User: The target is a MarR family transcriptional regulator from Vibrio.

Target sequence: MKQSRLRDNHKPIYAILWLLERSGGPDKPVPSSTLANLIERSVMTYELNRKNYNRTCRTLVEHGMLARIRDSHNGRVFFNLTDKSREIAEQCFLDVFNMPLEAFLRGE

Starting antibody Fv, with heavy (HC) and light (LC) chains each numbered sequentially: VH: EVHLQQSGPELVKPGASVKMSCKTSGYIFLYSDIHWMKQSHGKSLEWIGGINLSFRLKTYNQKFKVRATLTVGRSSSTAYMDLRSLTSEDSAVYYCVRIDEYDDPLPGVWGAGTTVTVSS VL: DIVLTQSPGSLTVSLGQRATISCRASESISDDGYKNLHWYQQKPGQSPKLLIYRASNLAFGIPARFNGSGSGTDFALTINPVEADDVATYFCQQSFQSPLTFGGGTKLEIK

This is the structural model for those sequences.
């Protein structure tokens, strides 16, 4: 039975972006494909539907919760957290992974 | 320059397990993934799954999820695939592919493959 | 799963002629103009070799006689002129949606 993942679509997005920001630096926008792949690996028991993910990201951009950057050379789309989503991103990480960042990086 | 070194060929009996390795060289970046592909003789490729080297986060093709396990030895820069409950249909070449997705274009570097033969 | 349908399954051409291989996806694999379709060449006994990435970009070291085109659901690989070294099987692959999937392959032979 398919449930809860659809109701909490934003939390995995913020959780993974926060993880990457704290691991790779806040000035490094994340490719949309990388974000989708890491969400699928971290929180999904089923394949992530890419069209639904794209729709969710568009909605979050429209509400000021994601910053969208498009590379004009190759058309790649990247995302960053905004100040609004950063306010809740650490809590979203805790909700998704049920552990603090330091423990997650240690592999515990 | 990225290179992949895959473990040697395996000859096993039905019902057995095989664990194959894929050692990657070059810098390991935050978004470096190893993917595993199966190719039966004369056929196309099937994606088995992928693992992120930095976070050890993994995704499986549902077709293989019950019988495959992907792991990483960080200190050795080696990815592993354990494939269980083998049948003759698992006889194939298994490729590892390293994809570094952050920098475009990164279409992947392929290993030479590990041949698995399942025979009675 | 996104199904990639290649045609033809096999193709025999004379040296110097044009070969065209099509790949059709069961749903769009373009994402805001970003084309998630790649082409590989595989010779017997070898691992696949990347030819074209993101539909139309030549991989490093690939001759300009290889050309990729298409968007959405319809993609093509063109080899012009065909040379003897091109005898191989060609696969398309999509990276839009998990699971990653490949076309069934097109075997190119020379008369």
């Amino acid at each position: 039975m398919k449930q809860s993942r659809l109701r909490d679509n934003h939390k995995p997005i913020y959780a993974i972006l926060w993880l990457l920001e704290r691991s790779g630096g806040p000035d490094k926008p994340v490719p949309s494909s990388t974000l989708a792949n890491l969400i699928e690996r971290s929180v999904m028991t089923y394949e992530l539907n890419r069209k639904n993910y794209n729709r969710t990201c568009r909605t979050l951009v429209e509400h000021g919760m994601l910053a969208r950057i498009r590379d004009s050379h190759n058309g790649r789309v990247f995302f960053n957290l905004t100040d609004k989503s950063r306010e809740i991103a650490e809590q979203c990480f805790l909700d998704v992974f049920n552990m603090p960042l330091e423990a997650f990086l240690r592999g515990e | 320059e990225v290179h992949l070194q895959q473990s040697g060929p395996e000859l096993v009996k039905p019902g057995a397990s095989v664990k194959m390795s894929c050692k990657t060289s070059g810098y390991i970046f935050l978004y470096s993934d190893i993917h595993w592909m199966k190719q039966s003789h004369g056929k196309s490729l099937e994606w088995i799954g992928g693992i992120n080297l930095s976070f050890r986060l993994k995704t499986y093709n549902q077709k293989f999820k019950v019988r495959a396990t992907l792991t990483v030895g960080r200190s050795s820069s080696t990815a592993y695939m354990d494939l269980r409950s083998l049948t003759s249909e698992d006889s194939a070449v298994y490729y590892c592919v390293r994809i570094d997705e952050y920098d475009d274009p990164l279409p992947g570097v392929w290993g030479a493959g590990t041949t698995v033969t399942v025979s009675s | 799963d996104i199904v990639l349908t290649q045609s033809p399954g096999s193709l025999t051409v004379s040296l110097g002629q044009r070969a065209t291989i099509s790949c059709r996806a069961s749903e769009s694999i373009s994402d805001d103009g970003y084309k998630n379709l790649h082409w590989y060449q595989q010779k017997p006994g070898q691992s696949p070799k990347l030819l074209i990435y993101r539909a139309s970009n030549l991989a490093f070291g690939i001759p300009a006689r290889f050309n990729g085109s298409g968007s959405g659901t319809d993609f093509a690989l063109t080899i012009n002129p065909v040379e003897a070294d091109d005898v191989a099987t060609y696969f398309c692959q999509q990276s839009f949606q998990s699971p990653l999937t490949f076309g069934g392959g097109t075997k190119l032979e020379i008369k």

Advisor: Every structure and binding effect here is a computed prediction, not a measurement.

User: Can the HC L57W mutant out-bind the starting design?

Advisor: No, it is predicted to fall far short. HC L57, in CDR-H2, packs against target R41, S42 and F104. With tryptophan the complex has no reliable placement, so the contacts cannot show what goes wrong.

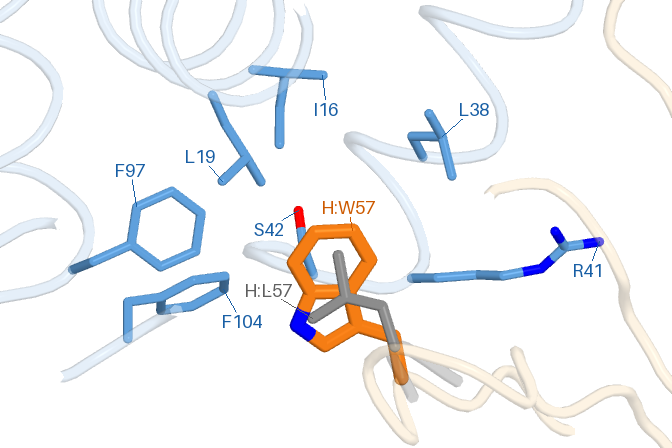
HC L57W near target R41, S42 and F104, with the old side chain gray, the new one orange and target residues blue. These views use one predicted model apiece and draw its polar contacts as dashes; only those that persist from model to model count as bonds in the text.

User: Does LC D31K impair binding?

Advisor: Yes, predicted binding suffers badly. This CDR-L1 aspartate hydrogen-bonds to target N54, and the mutant has no dependable pose. Lysine reverses the charge near a basic stretch of the target, so repulsion is a plausible cause.

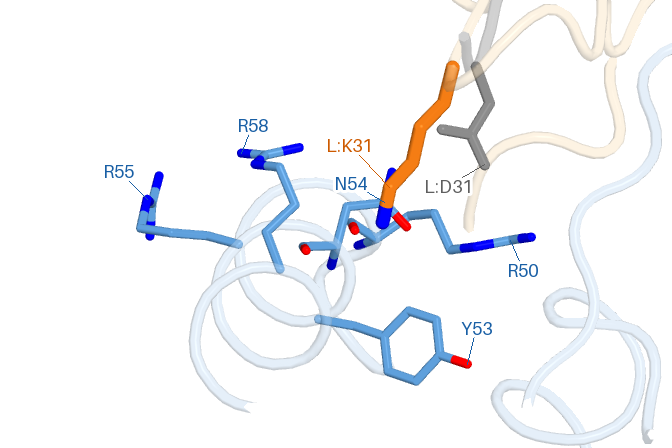
LC D31K laid onto the earlier pose, near target R50, N54 and R58.

User: Tighter or looser binding after HC L57I?

Advisor: Much looser, as modelled. Leucine's packing on target R41, S42 and F104 gives way to an uncertain pose. Isoleucine is just as hydrophobic but branches nearer the backbone, which suggests that shape matters here.

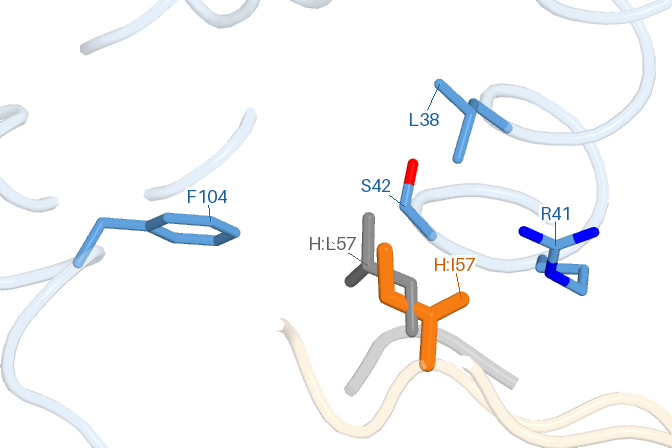
HC L57I beside target L38, R41, S42 and F104.

User: Is complex formation favoured or disfavoured by HC L57R?

Advisor: Strongly disfavoured in the prediction, with no settled pose. Arginine would put a positive charge where leucine meets target R41 and F104, probably a poor match for both.

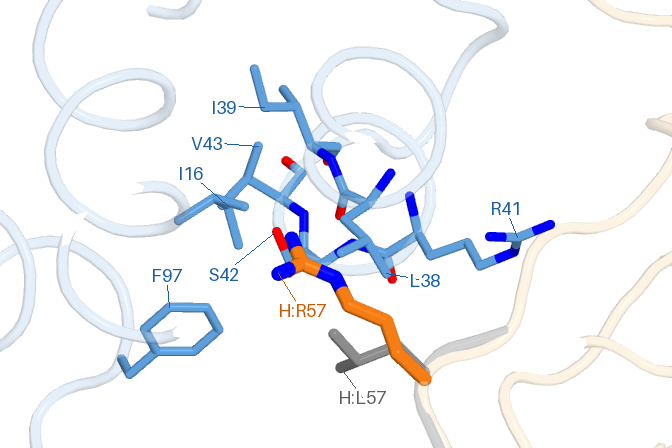
HC L57R laid onto the earlier pose, near target L38, R41 and S42.

User: Can HC I51R beat the incumbent, still the starting design?

Advisor: No, it is computed to trail far behind. HC I51 has no consistent target contact, and the mutant cannot be placed reliably, so contacts don't explain the loss. The isoleucine may support CDR-H2 from within.

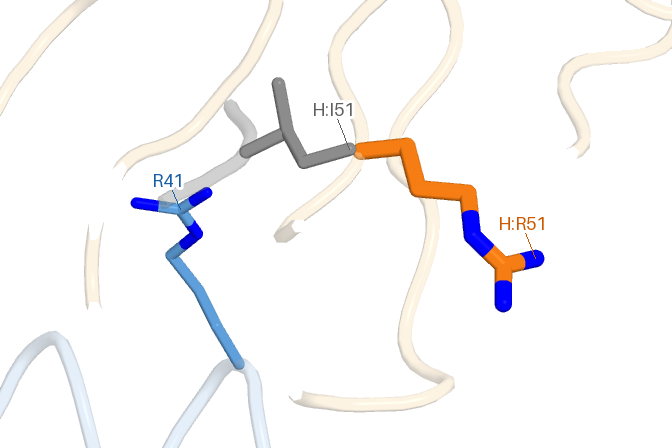
HC I51R with target R41.

User: Does LC Q97F weaken binding?

Advisor: Yes, severely, by prediction. This CDR-L3 glutamine hydrogen-bonds to the backbone of target L48 and R50. A phenylalanine side chain cannot make those bonds, which may be why the mutant finds no clear binding mode.

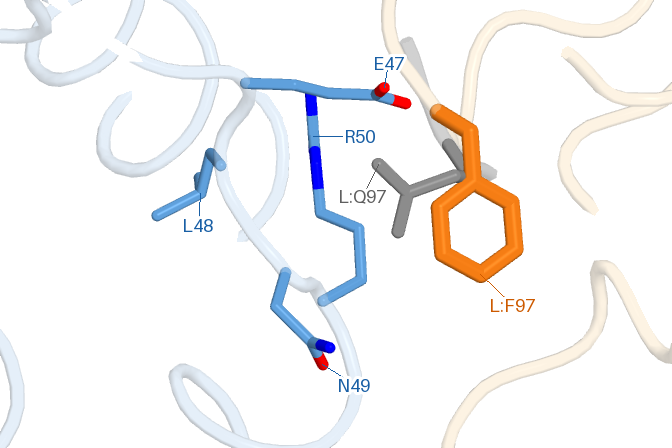
LC Q97F beside target E47, L48, N49 and R50.

User: Tighter or looser with HC D33W?

Advisor: Looser is the prediction. HC D33, in CDR-H1, forms a salt bridge with target R41. Tryptophan removes the charge and adds bulk, and either could account for the now uncertain pose.

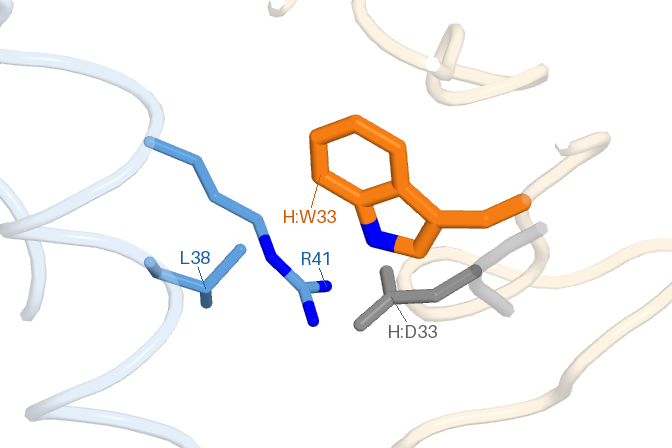
HC D33W near target L38 and R41.

User: Does LC Y34E favour or disfavour the complex?

Advisor: It favours it in the model, and this mutant becomes the incumbent. The CDR-L1 tyrosine packs against target R76. Glutamate keeps that packing and adds a hydrogen bond to the backbone of target V77. Elsewhere, LC D31 gains packing on target N54, while HC T59 loses its bond to the target R41 backbone. The new bond, and an acid's suitability for these basic surroundings, probably explain the gain.

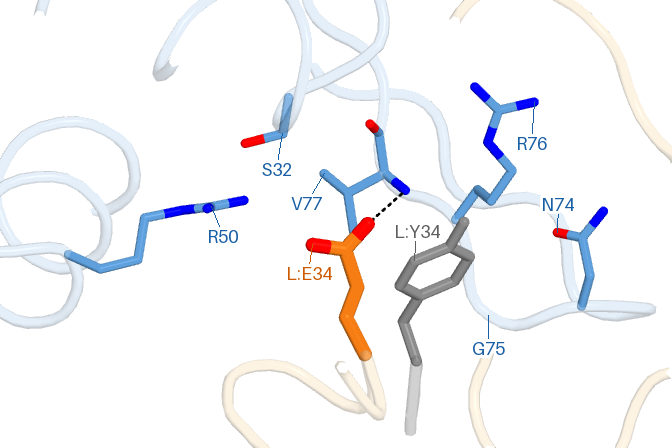
LC Y34E beside target R50, R76 and V77.

User: Can adding LC D31W out-bind that incumbent?

Advisor: No, it is expected to fall short. In the incumbent, LC D31 packs on and hydrogen-bonds to target N54, and also forms a salt bridge with target R58. Tryptophan keeps the N54 contacts but loses the bridge. HC Y31 and HC Y102 pick up target P26, while HC Y102 loses its backbone bond to target R76. As with lysine, giving up the negative charge looks costly.

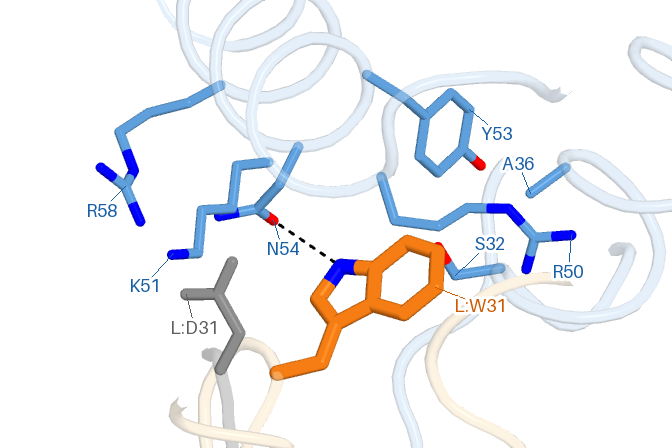
LC D31W near target K51, N54 and R58.

User: Does HC L57W impair binding on the LC Y34E background?

Advisor: No, it improves predicted binding and joins the incumbent. Leucine here touches target R41 and F104, whereas tryptophan also reaches I16, L38, S42 and F97, apparently filling a largely hydrophobic pocket. Neighbouring contacts shift: HC Y31 and HC F55 leave target L20, and HC N52 leaves target L38. Meanwhile HC Y31 gains target P26, and HC Y102 gains target P26 and V30.

The same substitution fares very badly in the starting design, and the backgrounds differ only by LC Y34E. Perhaps the glutamate settles the docking enough for the larger ring to fit, though the contacts don't establish that.

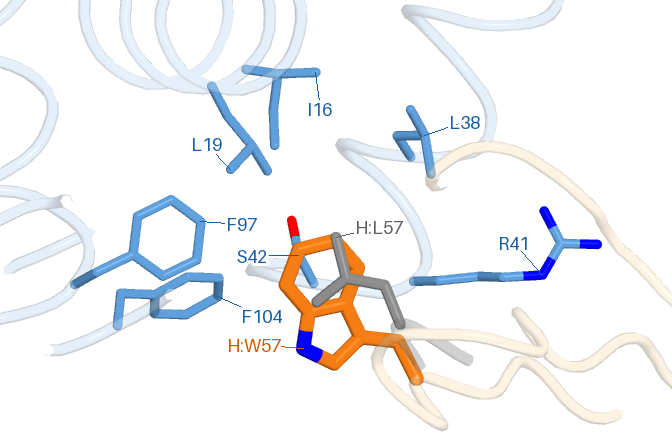
HC L57W among target I16, L38, R41, S42, F97 and F104.

User: Tighter or looser after LC F96D?

Advisor: Far looser, as computed, with no trustworthy pose. This CDR-L3 phenylalanine lies against target R50 and K51. An acid might seem to suit them, but the result suggests their long side chains need a broad surface to pack on.

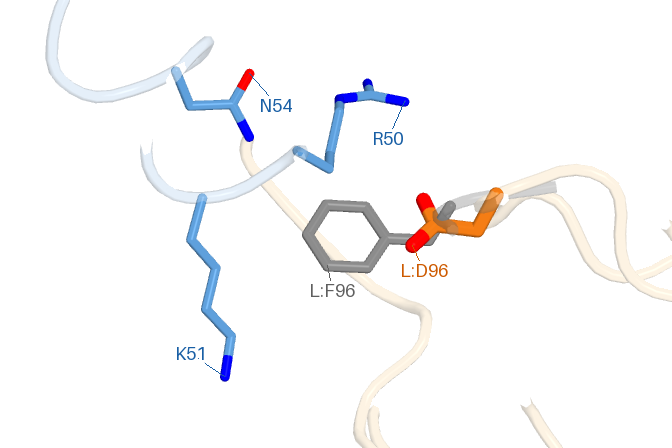
LC F96D near target R50, K51 and N54.

User: Is the complex favoured or disfavoured by LC R54M?

Advisor: Favoured, the model says, so the substitution is carried forward. The CDR-L2 arginine packs against target R76, bringing like charges together. Methionine keeps the packing with a long, neutral side chain, so relief of repulsion is the likely benefit.

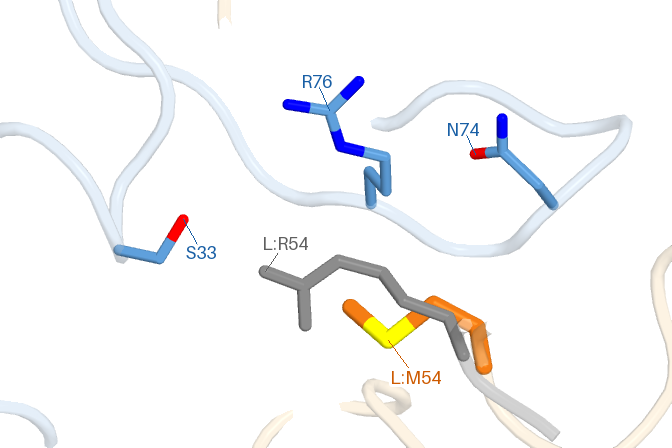
LC R54M beside target S33, N74 and R76.

User: Can LC D31P outdo the updated incumbent?

Advisor: No, its predicted binding is far weaker. Proline still packs on target N54 but loses both the hydrogen bond to it and the salt bridge with target R58. New packing of LC Q97 on target R50 does not compensate. Proline may also strain the loop, but every replacement tried here removes the acid and does worse.

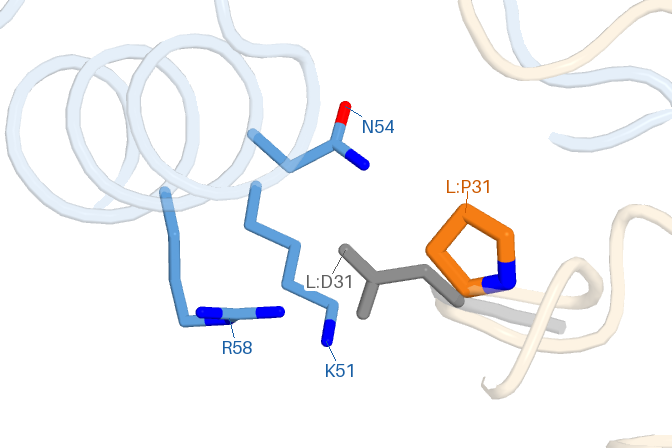
LC D31P near target K51, N54 and R58.

User: Does HC F55Y impair binding?

Advisor: No, modelled binding is left intact, and the incumbent stays. Either ring at this CDR-H2 position packs against target L19 and F104. The added hydroxyl finds no partner and seems simply to be tolerated.

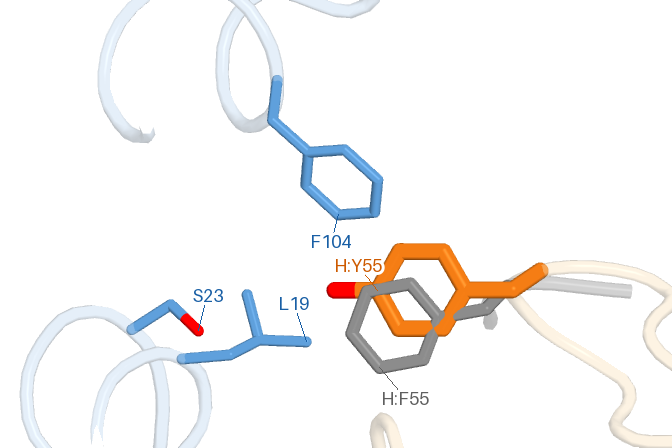
HC F55Y beside target L19, S23 and F104.

User: Tighter or looser after HC Y102S?

Advisor: Neither, really, in the prediction, so tyrosine stays. It lies across target P26, K28, V30 and P31 from CDR-H3, while serine only grazes target P31 and F78. A backbone bond to target R76 is lost from HC E101 and gained by HC D104, and LC S98 loses its bond to target E40. Despite its broad contact, the ring seems dispensable.

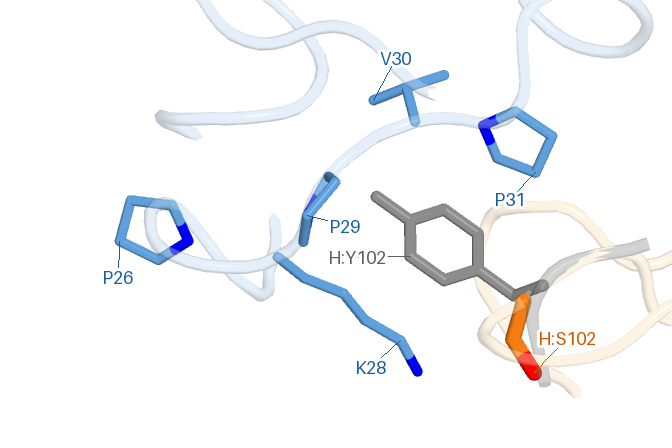
HC Y102S near target P26, K28, V30 and P31.

User: Is complex formation favoured or disfavoured by HC E101S?

Advisor: Neither; it is computed to be about the same, and the incumbent stands. The CDR-H3 glutamate hydrogen-bonds to target S33, while serine bonds to and packs on target T34. Both keep a backbone bond to target R76. HC D103 adds another to R76, and LC S98 loses its bond to target E40. One polar contact appears to stand in for another.

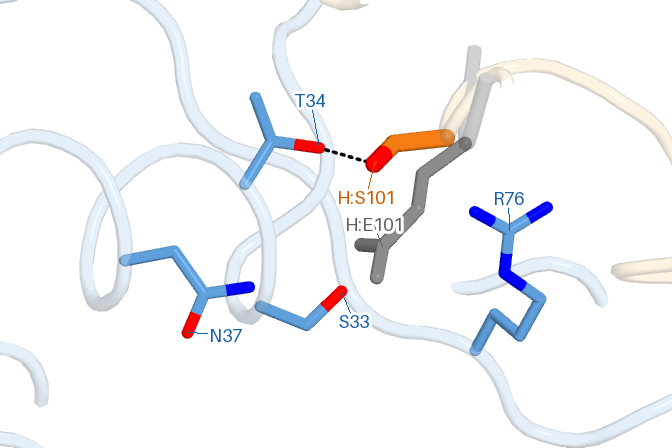
HC E101S beside target S33, T34, N37 and R76.

User: Which design comes out best overall?

Advisor: The one carrying LC Y34E, HC L57W and LC R54M. It is predicted to bind far better than the start, with a confidently modelled interface.

Final sequence: VH: EVHLQQSGPELVKPGASVKMSCKTSGYIFLYSDIHWMKQSHGKSLEWIGGINLSFRWKTYNQKFKVRATLTVGRSSSTAYMDLRSLTSEDSAVYYCVRIDEYDDPLPGVWGAGTTVTVSS VL: DIVLTQSPGSLTVSLGQRATISCRASESISDDGEKNLHWYQQKPGQSPKLLIYMASNLAFGIPARFNGSGSGTDFALTINPVEADDVATYFCQQSFQSPLTFGGGTKLEIK

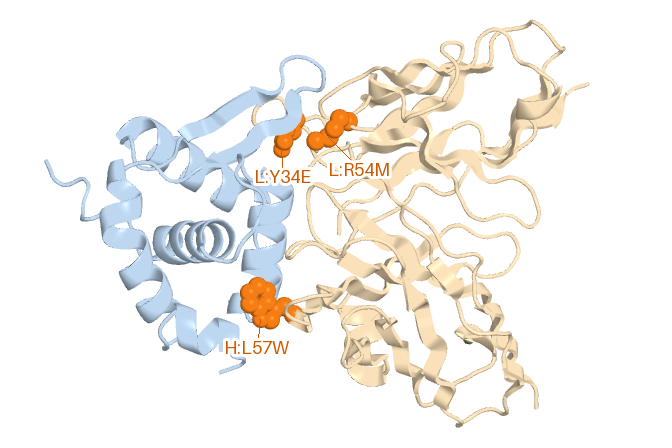
The whole final complex, with the target pale blue, the binder pale orange and the substituted side chains as orange spheres.

User: What does this target want from a binder?

Advisor: The predictions favour acidic or neutral partners for its basic surface. That means aspartate at LC 31 for target N54 and R58, aspartate at HC 33 for target R41, glutamate at LC 34 for target R76 and the V77 backbone, and neutral methionine at LC 54 against target R76.

They also favour well-shaped packing: tryptophan at HC 57 in the pocket lined by target I16, L38, F97 and F104, though only with LC E34 present; phenylalanine or tyrosine at HC 55; and phenylalanine at LC 96 against target R50 and K51. Glutamine at LC 97 supplies bonds to the target backbone. HC 101 and HC 102 each tolerate serine.

The changes to avoid are positive charge near the target's arginines, loss of the acids at LC 31 or HC 33, isoleucine or arginine at HC 57, and arginine at HC 51. The predictions also go against trading the LC 96 ring for an acid, or the LC 97 amide for a ring.